The target is a zinc ribbon domain-containing protein from an unclassified Spiroplasma.

Target sequence: MSDGNKNYKKCQSCALAINNDKNRGTNEDGTLSAKYCWHCYKNGQFTQPNINCDEMQQISFSFFKKQHPIKAFFFRKSYFKAIAKLSRWMDKNK

Starting nanobody, numbered sequentially along the chain: QVQLQESGGGLVQAGGSLRLSCAASGNIRRSDVMGWYRQAPGKERELVAGINRSGRTLYADSVKGRFTISRDNAKNTVYLQMNSLKPEDTAVYYCAVDRFDEDYPPSNNDYWGQGTQVTVSS

Predicted starting complex, target first:
């Protein structure tokens, strides 16, 4: 049984939509990740484990801008803020 | 829960003008951005223009100086004035409402019209 973990609709590292299973990353046991996309998470590990939130904001936004130029132009600040709120980047001890 | 009704498309000779309109109804938010995309046969859909509630605009390079987007906030209606039309402007033009909601994937919460054909004859 899962321990009650919910399936997220967007990657908790980069915000890529993961409601489609083909976009999901993989856990160590080969099962699909509940939280992360295949770009960010493979075999139970982050593909870029040392990247910081600012760097991920830039990378994720560049991809988003290519796909959604109007949203990127008008919602850049909101997009960056939304990345910082993803669970990978949340600092629960601050 | 947003409906878009487009008008103003048609056939026009090169050098002519058209004015597109798009009325949005339903749950329009103040942060929503309205705009136009177009898609020609065999090509990917591309940006034409966008405008937010405060009047800030974005234009594709190919239409700058020829097209003007404007917005009536009270009517939730966006307009596209298209001047100096070229055969290359021939496409289906789609009105869109773009919305950003941090609780959803960034690609969600877009609303689209049915499209209106613009044909520019040489």
């Amino acid at each position: 049984m899962s321990d009650g973990n919910k399936n997220y609709k967007k990657c908790q590292s980069c915000a890529l939509a993961i409601n489609n299973d083909k976009n999901r990353g993989t856990n160590e046991d080969g099962t699909l990740s509940a939280k992360y996309c295949w770009h960010c998470y493979k075999n139970g590990q982050f593909t870029q484990p040392n990247i910081n939130c600012d760097e991920m904001q830039q990378i994720s936004f560049s991809f988003f801008k290519k796909q959604h130029p109007i949203k990127a132009f008008f919602f850049r600040k909101s997009y960056f803020k939304a990345i910082a709120k993803l669970s990978r980047w949340m600092d629960k001890n601050k | 829960q947003v409906q878009l009704q487009e008008s103003g498309g048609g056939l026009v000779q090169a050098g002519g003008s058209l004015r597109l309109s798009c009325a949005a109804s339903g749950n329009i938010r103040r942060s929503d951005v309205m705009g136009w995309y177009r898609q020609a046969p065999g090509k990917e859909r591309e940006l034409v223009a966008g405008i937010n509630r405060s009047g800030r605009t974005l234009y594709a390079d190919s239409v700058k100086g020829r097209f003007t987007i404007s917005r009536d906030n009270a009517k939730n209606t966006v307009y596209l004035q298209m001047n100096s039309l070229k055969p290359e402007d021939t496409a289906v033009y789609y009105c869109a409402v773009d919305r950003f909601d941090e609780d959803y994937p960034p690609s969600n919460n877009d609303y689209w019209g049915q499209g209106t054909q613009v044909t520019v004859s040489s």

Every structure and outcome here is a computer prediction, and none has been measured.

In trial 1, the predicted effect of R56F/F100I on binding is strongly detrimental. The binder's F100, in CDR3, lies against the target's F75, S78, Y79 and A82, and isoleucine reaches only F75. In CDR2, R56 rests on the target's F73 and F74, while phenylalanine merely grazes F74. Both positions give up contact, so this trial cannot divide the blame.

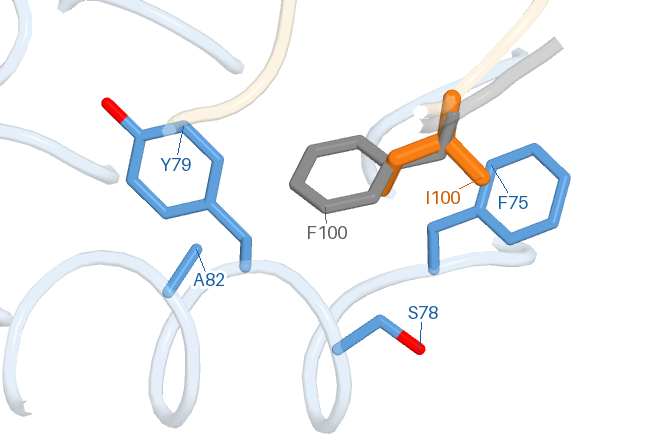
F100I beside target F75, S78, Y79 and A82, with the old side chain gray, the new one orange and the target's residues blue. Dashes in these pictures mark polar contacts in a single prediction; the text goes by what most predictions agree on, which may be fewer bonds.

Bearing R99Q/F100M, the binder is predicted to hold the target less strongly. Methionine, like isoleucine, keeps only the target's F75, which hints that being hydrophobic is not enough at position 100. But Q99 also loses the backbone hydrogen bond that R99 makes to the target's K71, so either substitution could matter.

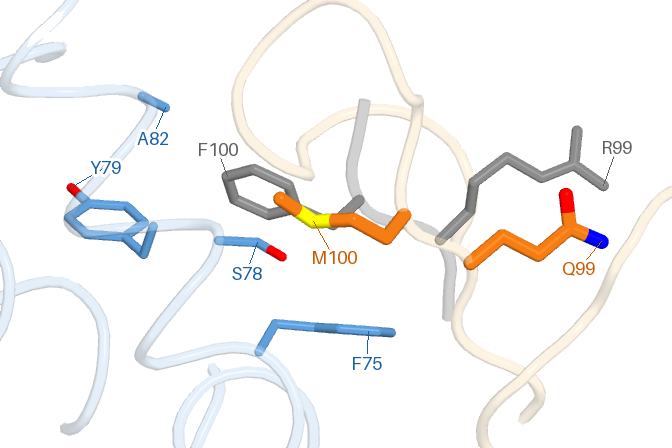
R99Q/F100M with target F75, S78, Y79 and A82.

The model says R56I alone leaves the interface about as strong as before. Isoleucine lets go of the target's F73 but stays on F74, so the arginine's length and charge appear dispensable. We keep the starting design as the incumbent.

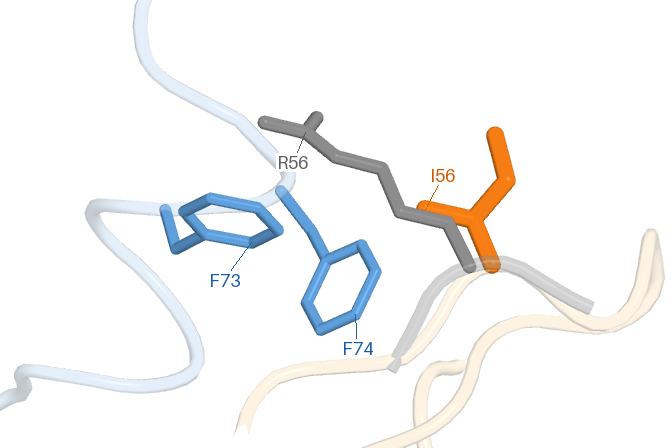
R56I with target F73 and F74.

With S107Y, the predicted interaction is essentially unaffected. This CDR3 serine touches the target's H68, and tyrosine adds L16, F64 and Q67. The contacts don't explain why that extra reach earns nothing, and the serine stays.

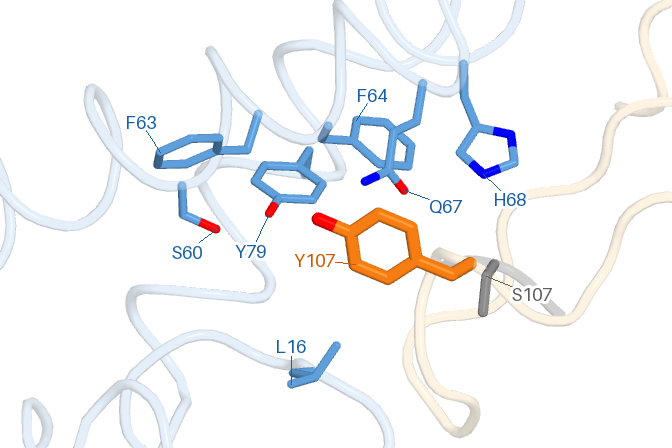
S107Y with target L16, F64, Q67 and H68.

Relative to the incumbent, N52H seems to leave modelled complex formation unchanged. In CDR2, asparagine and histidine both sit against the target's F74, so one modest polar side chain apparently stands in for another.

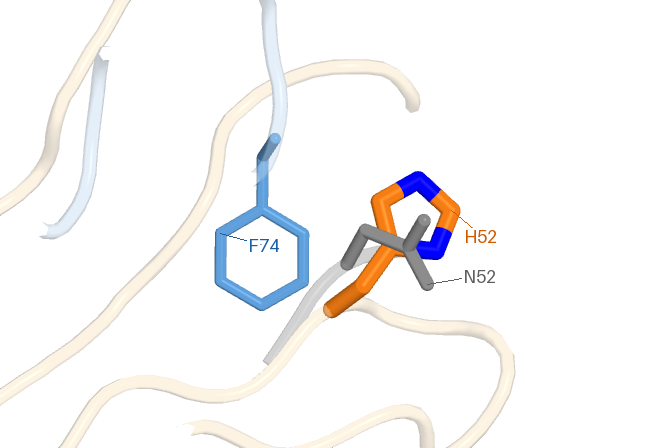
N52H with target F74.

In trial 6, the predicted effect of D101T/P106W is favorable. In CDR3, P106 touches the target's A15, F64 and Y79, and its backbone hydrogen-bonds to K71. Tryptophan gives up that bond but spreads across A15, L16, F63, F64, Q67 and H68, and hydrogen-bonds to Y79. A broad ring with an NH donor plausibly suits this largely nonpolar patch. Position 101 has no lasting contact before or after, so tryptophan is the likelier cause, though it is not tested alone. Both substitutions enter the incumbent.

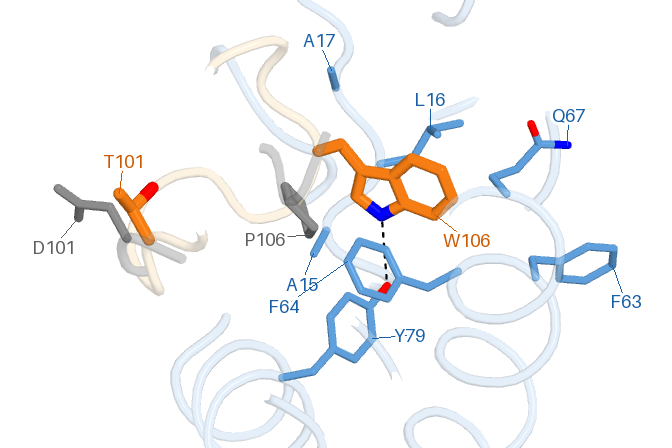
D101T/P106W with target A15, L16, F63, F64 and Y79.

Carrying W106F/S107D, the binder is expected to bind less strongly. Phenylalanine keeps much of the patch but loses the target's F63 and H68, and it cannot hydrogen-bond to Y79. Position 107 only brushes the target's K71, as serine or aspartate. The smaller ring may be the cost, although the added charge cannot be ruled out.

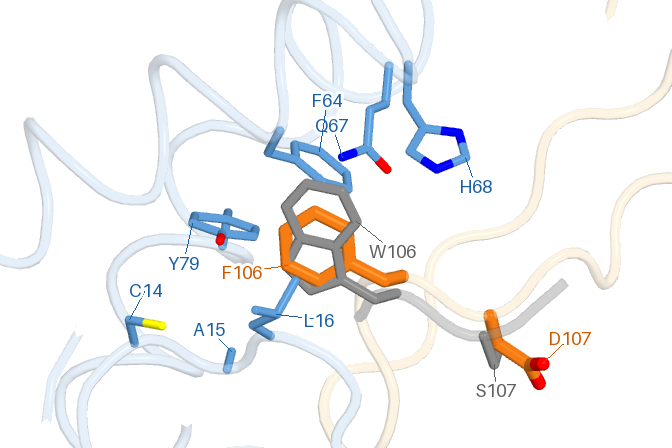
W106F/S107D with target L16, F64, H68 and Y79.

According to the model, L58I leaves the strength of the interface intact. This CDR2 leucine covers the target's I70, F73 and F74, and its isomer keeps both rings while losing I70. That much reshaping seems tolerable, but we gain nothing and retain leucine.

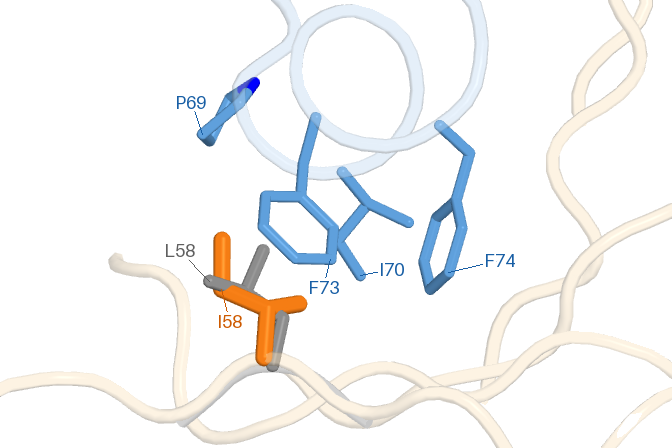
L58I with target I70, F73 and F74.

The computed interaction with the S31D variant is likewise about the same. In CDR1, serine and aspartate each just skim the target's F75, so the new charge probably has little to act on.

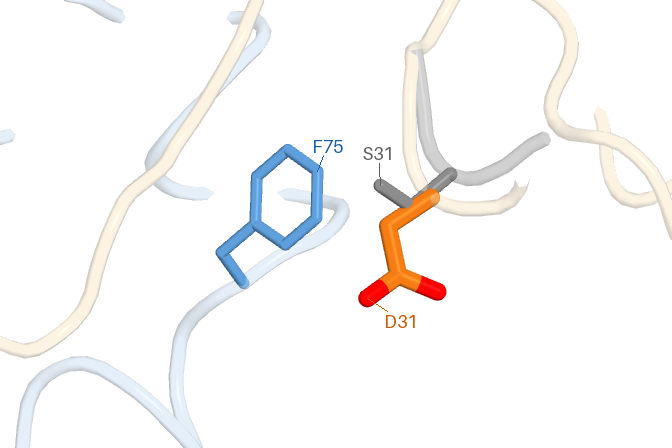
S31D with target F75.

Against the incumbent, E102Y seems to make no real difference to predicted complex formation. The CDR3 glutamate lies along the target's S78 and K81 and forms a salt bridge with K85. Tyrosine trades that bridge for contact with A82, while the binder's Y104 gains a hydrogen bond to the target's K9. The bridge thus looks replaceable, though E102 stays.

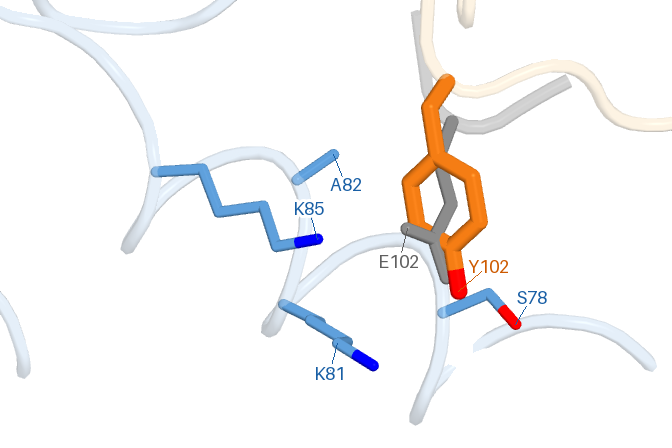
E102Y with target S78, K81, A82 and K85.

The predicted effect of N52K/F100Q in trial 11 is severely detrimental. The model cannot place this binder reliably, so we have no new contacts to read. In the incumbent, N52 meets the target's F74, and F100 meets F64, F75, S78 and Y79. A charge and a polar amide may both be poor partners for such aromatic surfaces.

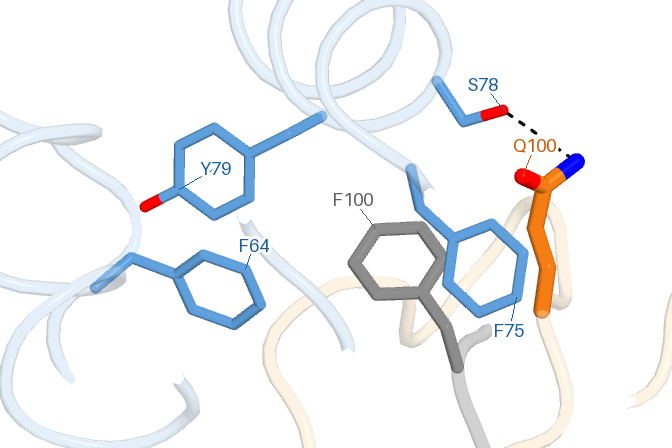
F100Q with target F64, F75, S78 and Y79.

With N52F/L58F, the binder is predicted to bind far less strongly, and again no dependable arrangement emerges. The original residues both touch the target's F74, with L58 also on I70 and F73. Since histidine and isoleucine are tolerated separately at these positions, two bulky rings together may crowd the site, but that is an inference.

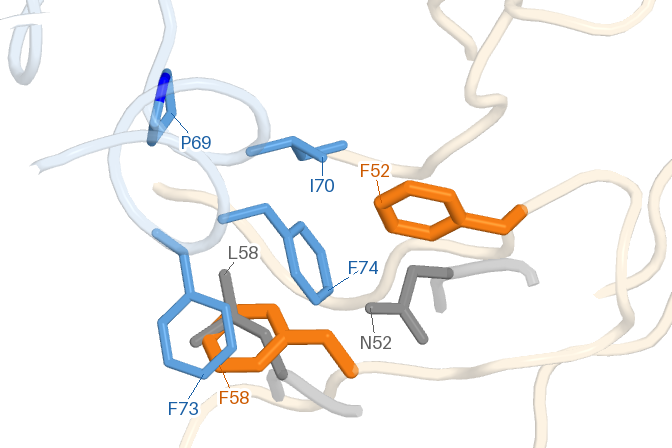
N52F/L58F with target P69, I70, F73 and F74.

The model says T57A/D103E strengthens the interface. Position 57, in CDR2, is only at the fringe of the target's F73 either way, and position 103, in CDR3, keeps its backbone hydrogen bond to the target's K10. Elsewhere, the binder's framework Y37 gains the target's P69, while its D98 loses I70. These small shifts don't explain the improvement or single out either substitution, and we carry both forward.

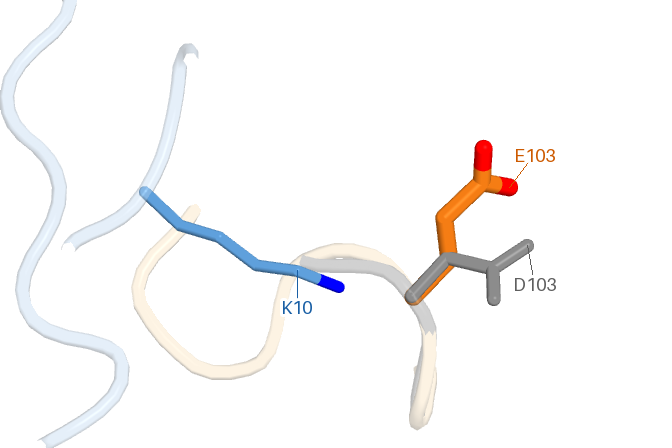
D103E with target K10.

With F100Y, the predicted interaction benefits. The ring stays against the target's F64, F75 and S78 and now meets K71, while tyrosine adds hydrogen bonds to S78 and the backbone of Y79. The binder's E102 also gains a hydrogen bond to the target's S78. This substitution comes alone, so the credit is its own, probably because it keeps the aromatic fit while satisfying nearby polar groups. Y100 joins the incumbent.

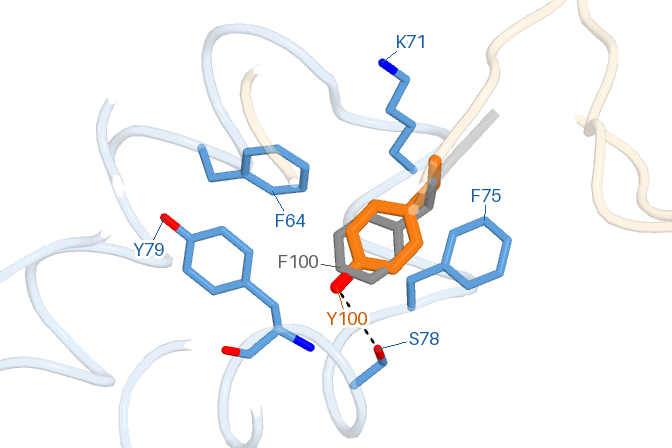
F100Y with target F64, K71, F75, S78 and Y79.

Relative to this incumbent, G35D/Y100G seems to strongly disfavor modelled complex formation. Glycine at 100 loses the ring and its hydrogen bonds, leaving a trace of contact with the target's F75. In CDR1, G35 is just within reach of the target's I70, whereas aspartate finds no steady partner, and the binder's V33 and Y37 both come off I70. Either substitution could be costly.

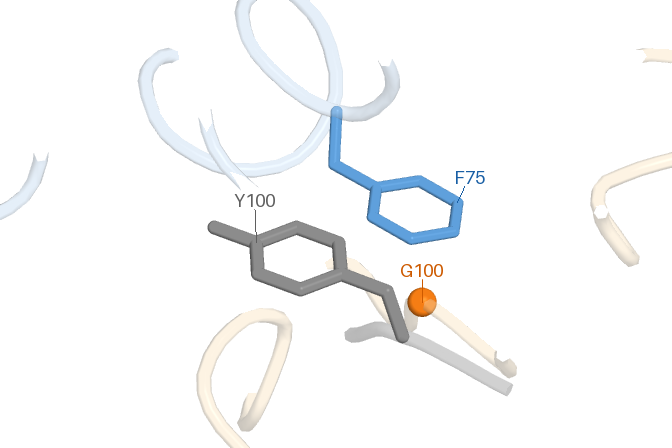
Y100G near target F75, with the old binder laid onto the new pose.

The computed effect of V33I is neutral. Both CDR1 side chains touch the target's I70, F74 and F75, though with isoleucine the binder's framework Y37 and L47 lose the target's P69. The extra carbon seems to buy nothing, so valine remains.

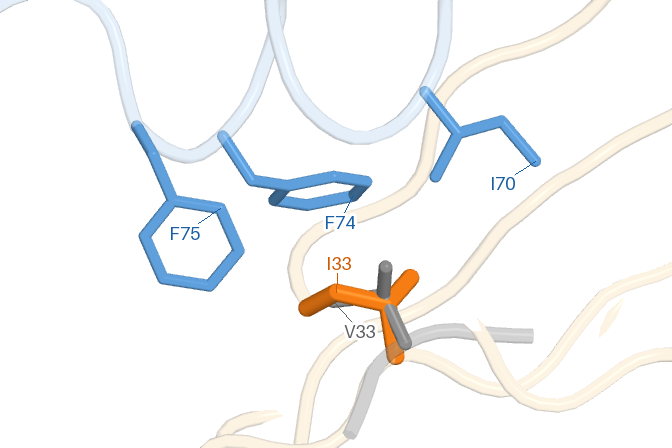
V33I with target I70, F74 and F75.

Bearing Y100R, the binder is predicted to bind much less strongly. Arginine still touches the target's F75 and hydrogen-bonds to S78, but it loses F64, K71 and the bond to the backbone of Y79. The binder's R99 and E102 also lose their links to the target's K71 and K85. This lone substitution suggests that hydrogen bonding cannot replace the ring, and a positive charge may sit badly near those lysines.

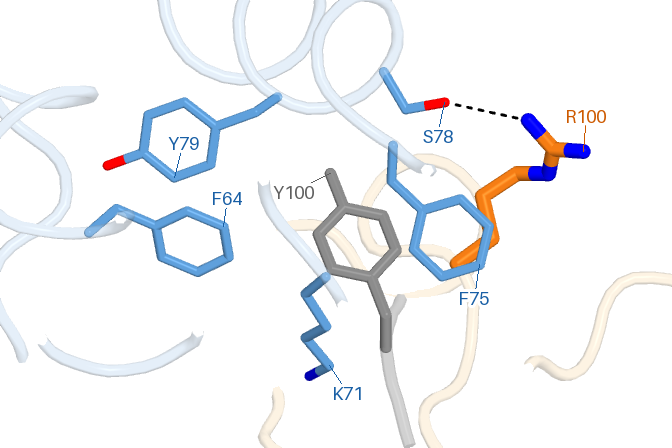
Y100R with target F64, K71, F75, S78 and Y79.

The model says Y100G/P105Y greatly weakens the interface. In CDR3, P105 touches the target's Y79, and the new tyrosine takes over much of the site that glycine vacates, reaching F64, F75, S78, Y79 and A82 and hydrogen-bonding to S78. Even so, the binder's R99 loses its bond to the target's K71, and its E102 loses the bond to S78. Supplying the ring from another position does not rescue the design, perhaps because swapping in glycine and removing proline loosens the loop.

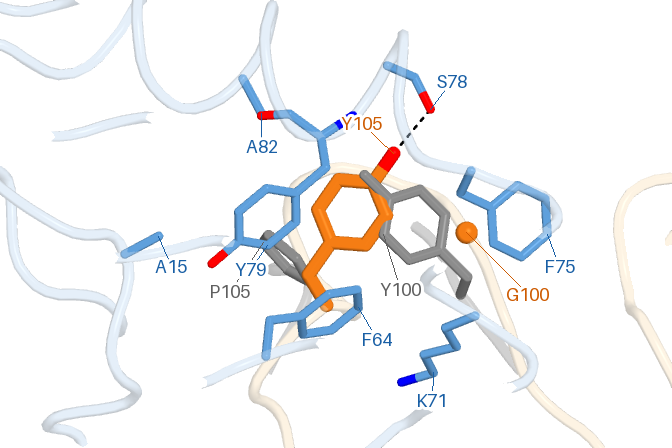
Y100G/P105Y with target F64, K71, F75, S78 and Y79.

With G35R/Y104W, the predicted interaction suffers badly. In CDR3, Y104 lies against the target's K9 and K10, while tryptophan hardly reaches K10. Arginine at 35 only grazes the target's I70, and the binder's V33 and Y37 again lose that residue. Both variants with a charged side chain at 35 show this loss, which suggests the position should stay small, although neither isolates it.

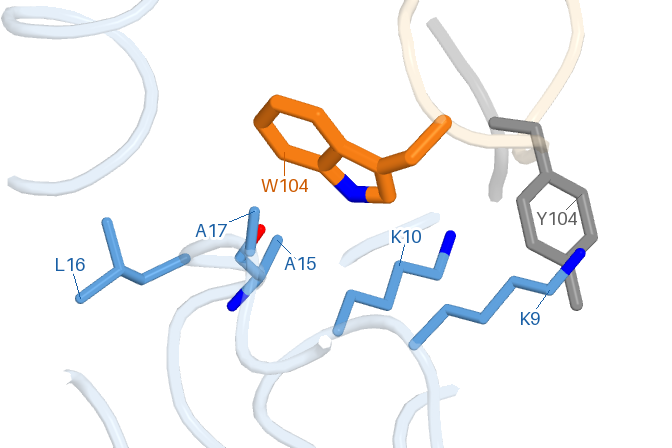
Y104W near target K9 and K10, with the old binder laid onto the new pose.

The best design overall is therefore the incumbent from trial 14, carrying T57A/F100Y/D101T/D103E/P106W. Its predicted binding is far better than that of the start, and its modelled interface is confident.

Final sequence: QVQLQESGGGLVQAGGSLRLSCAASGNIRRSDVMGWYRQAPGKERELVAGINRSGRALYADSVKGRFTISRDNAKNTVYLQMNSLKPEDTAVYYCAVDRYTEEYPWSNNDYWGQGTQVTVSS

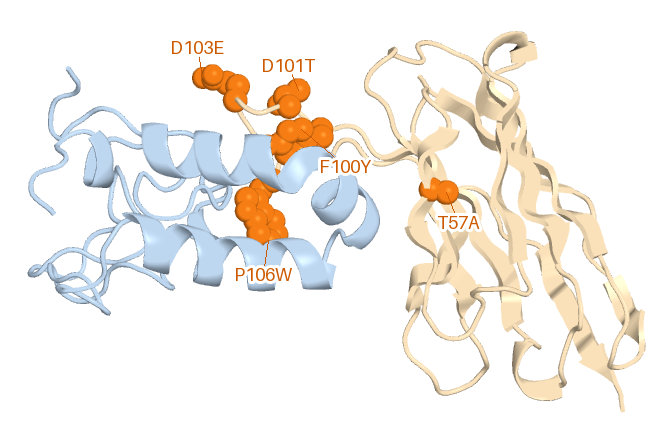
The final complex, with the target pale blue, the binder pale orange and the side chains that differ from the start as orange spheres.

So what does this target want from a binder? Above all, the predictions favor well-placed aromatic side chains in CDR3. Position 100 does best as tyrosine, with its ring among the target's F64, K71 and F75 and hydrogen bonds to S78 and the backbone of Y79. Position 106 does best as tryptophan, covering the patch around the target's A15, L16, F63 and F64 and hydrogen-bonding to Y79.

Around those anchors, the favored design holds the target's P69, I70, F73 and F74 with the binder's V33, Y37, L47 and L58, and conservative hydrophobic swaps at 33 and 58 are tolerated. The binder's R99 backbone and D110 engage the target's K71, while its E103 backbone and Y104 meet K10. A57, T101 and E103 belong to the best design, but their individual value is unknown.

The predictions argue against giving up the ring at binder position 100. More tentatively, because these substitutions come in pairs, they also argue against shrinking W106, putting a charged side chain at 35, or placing phenylalanines at both 52 and 58.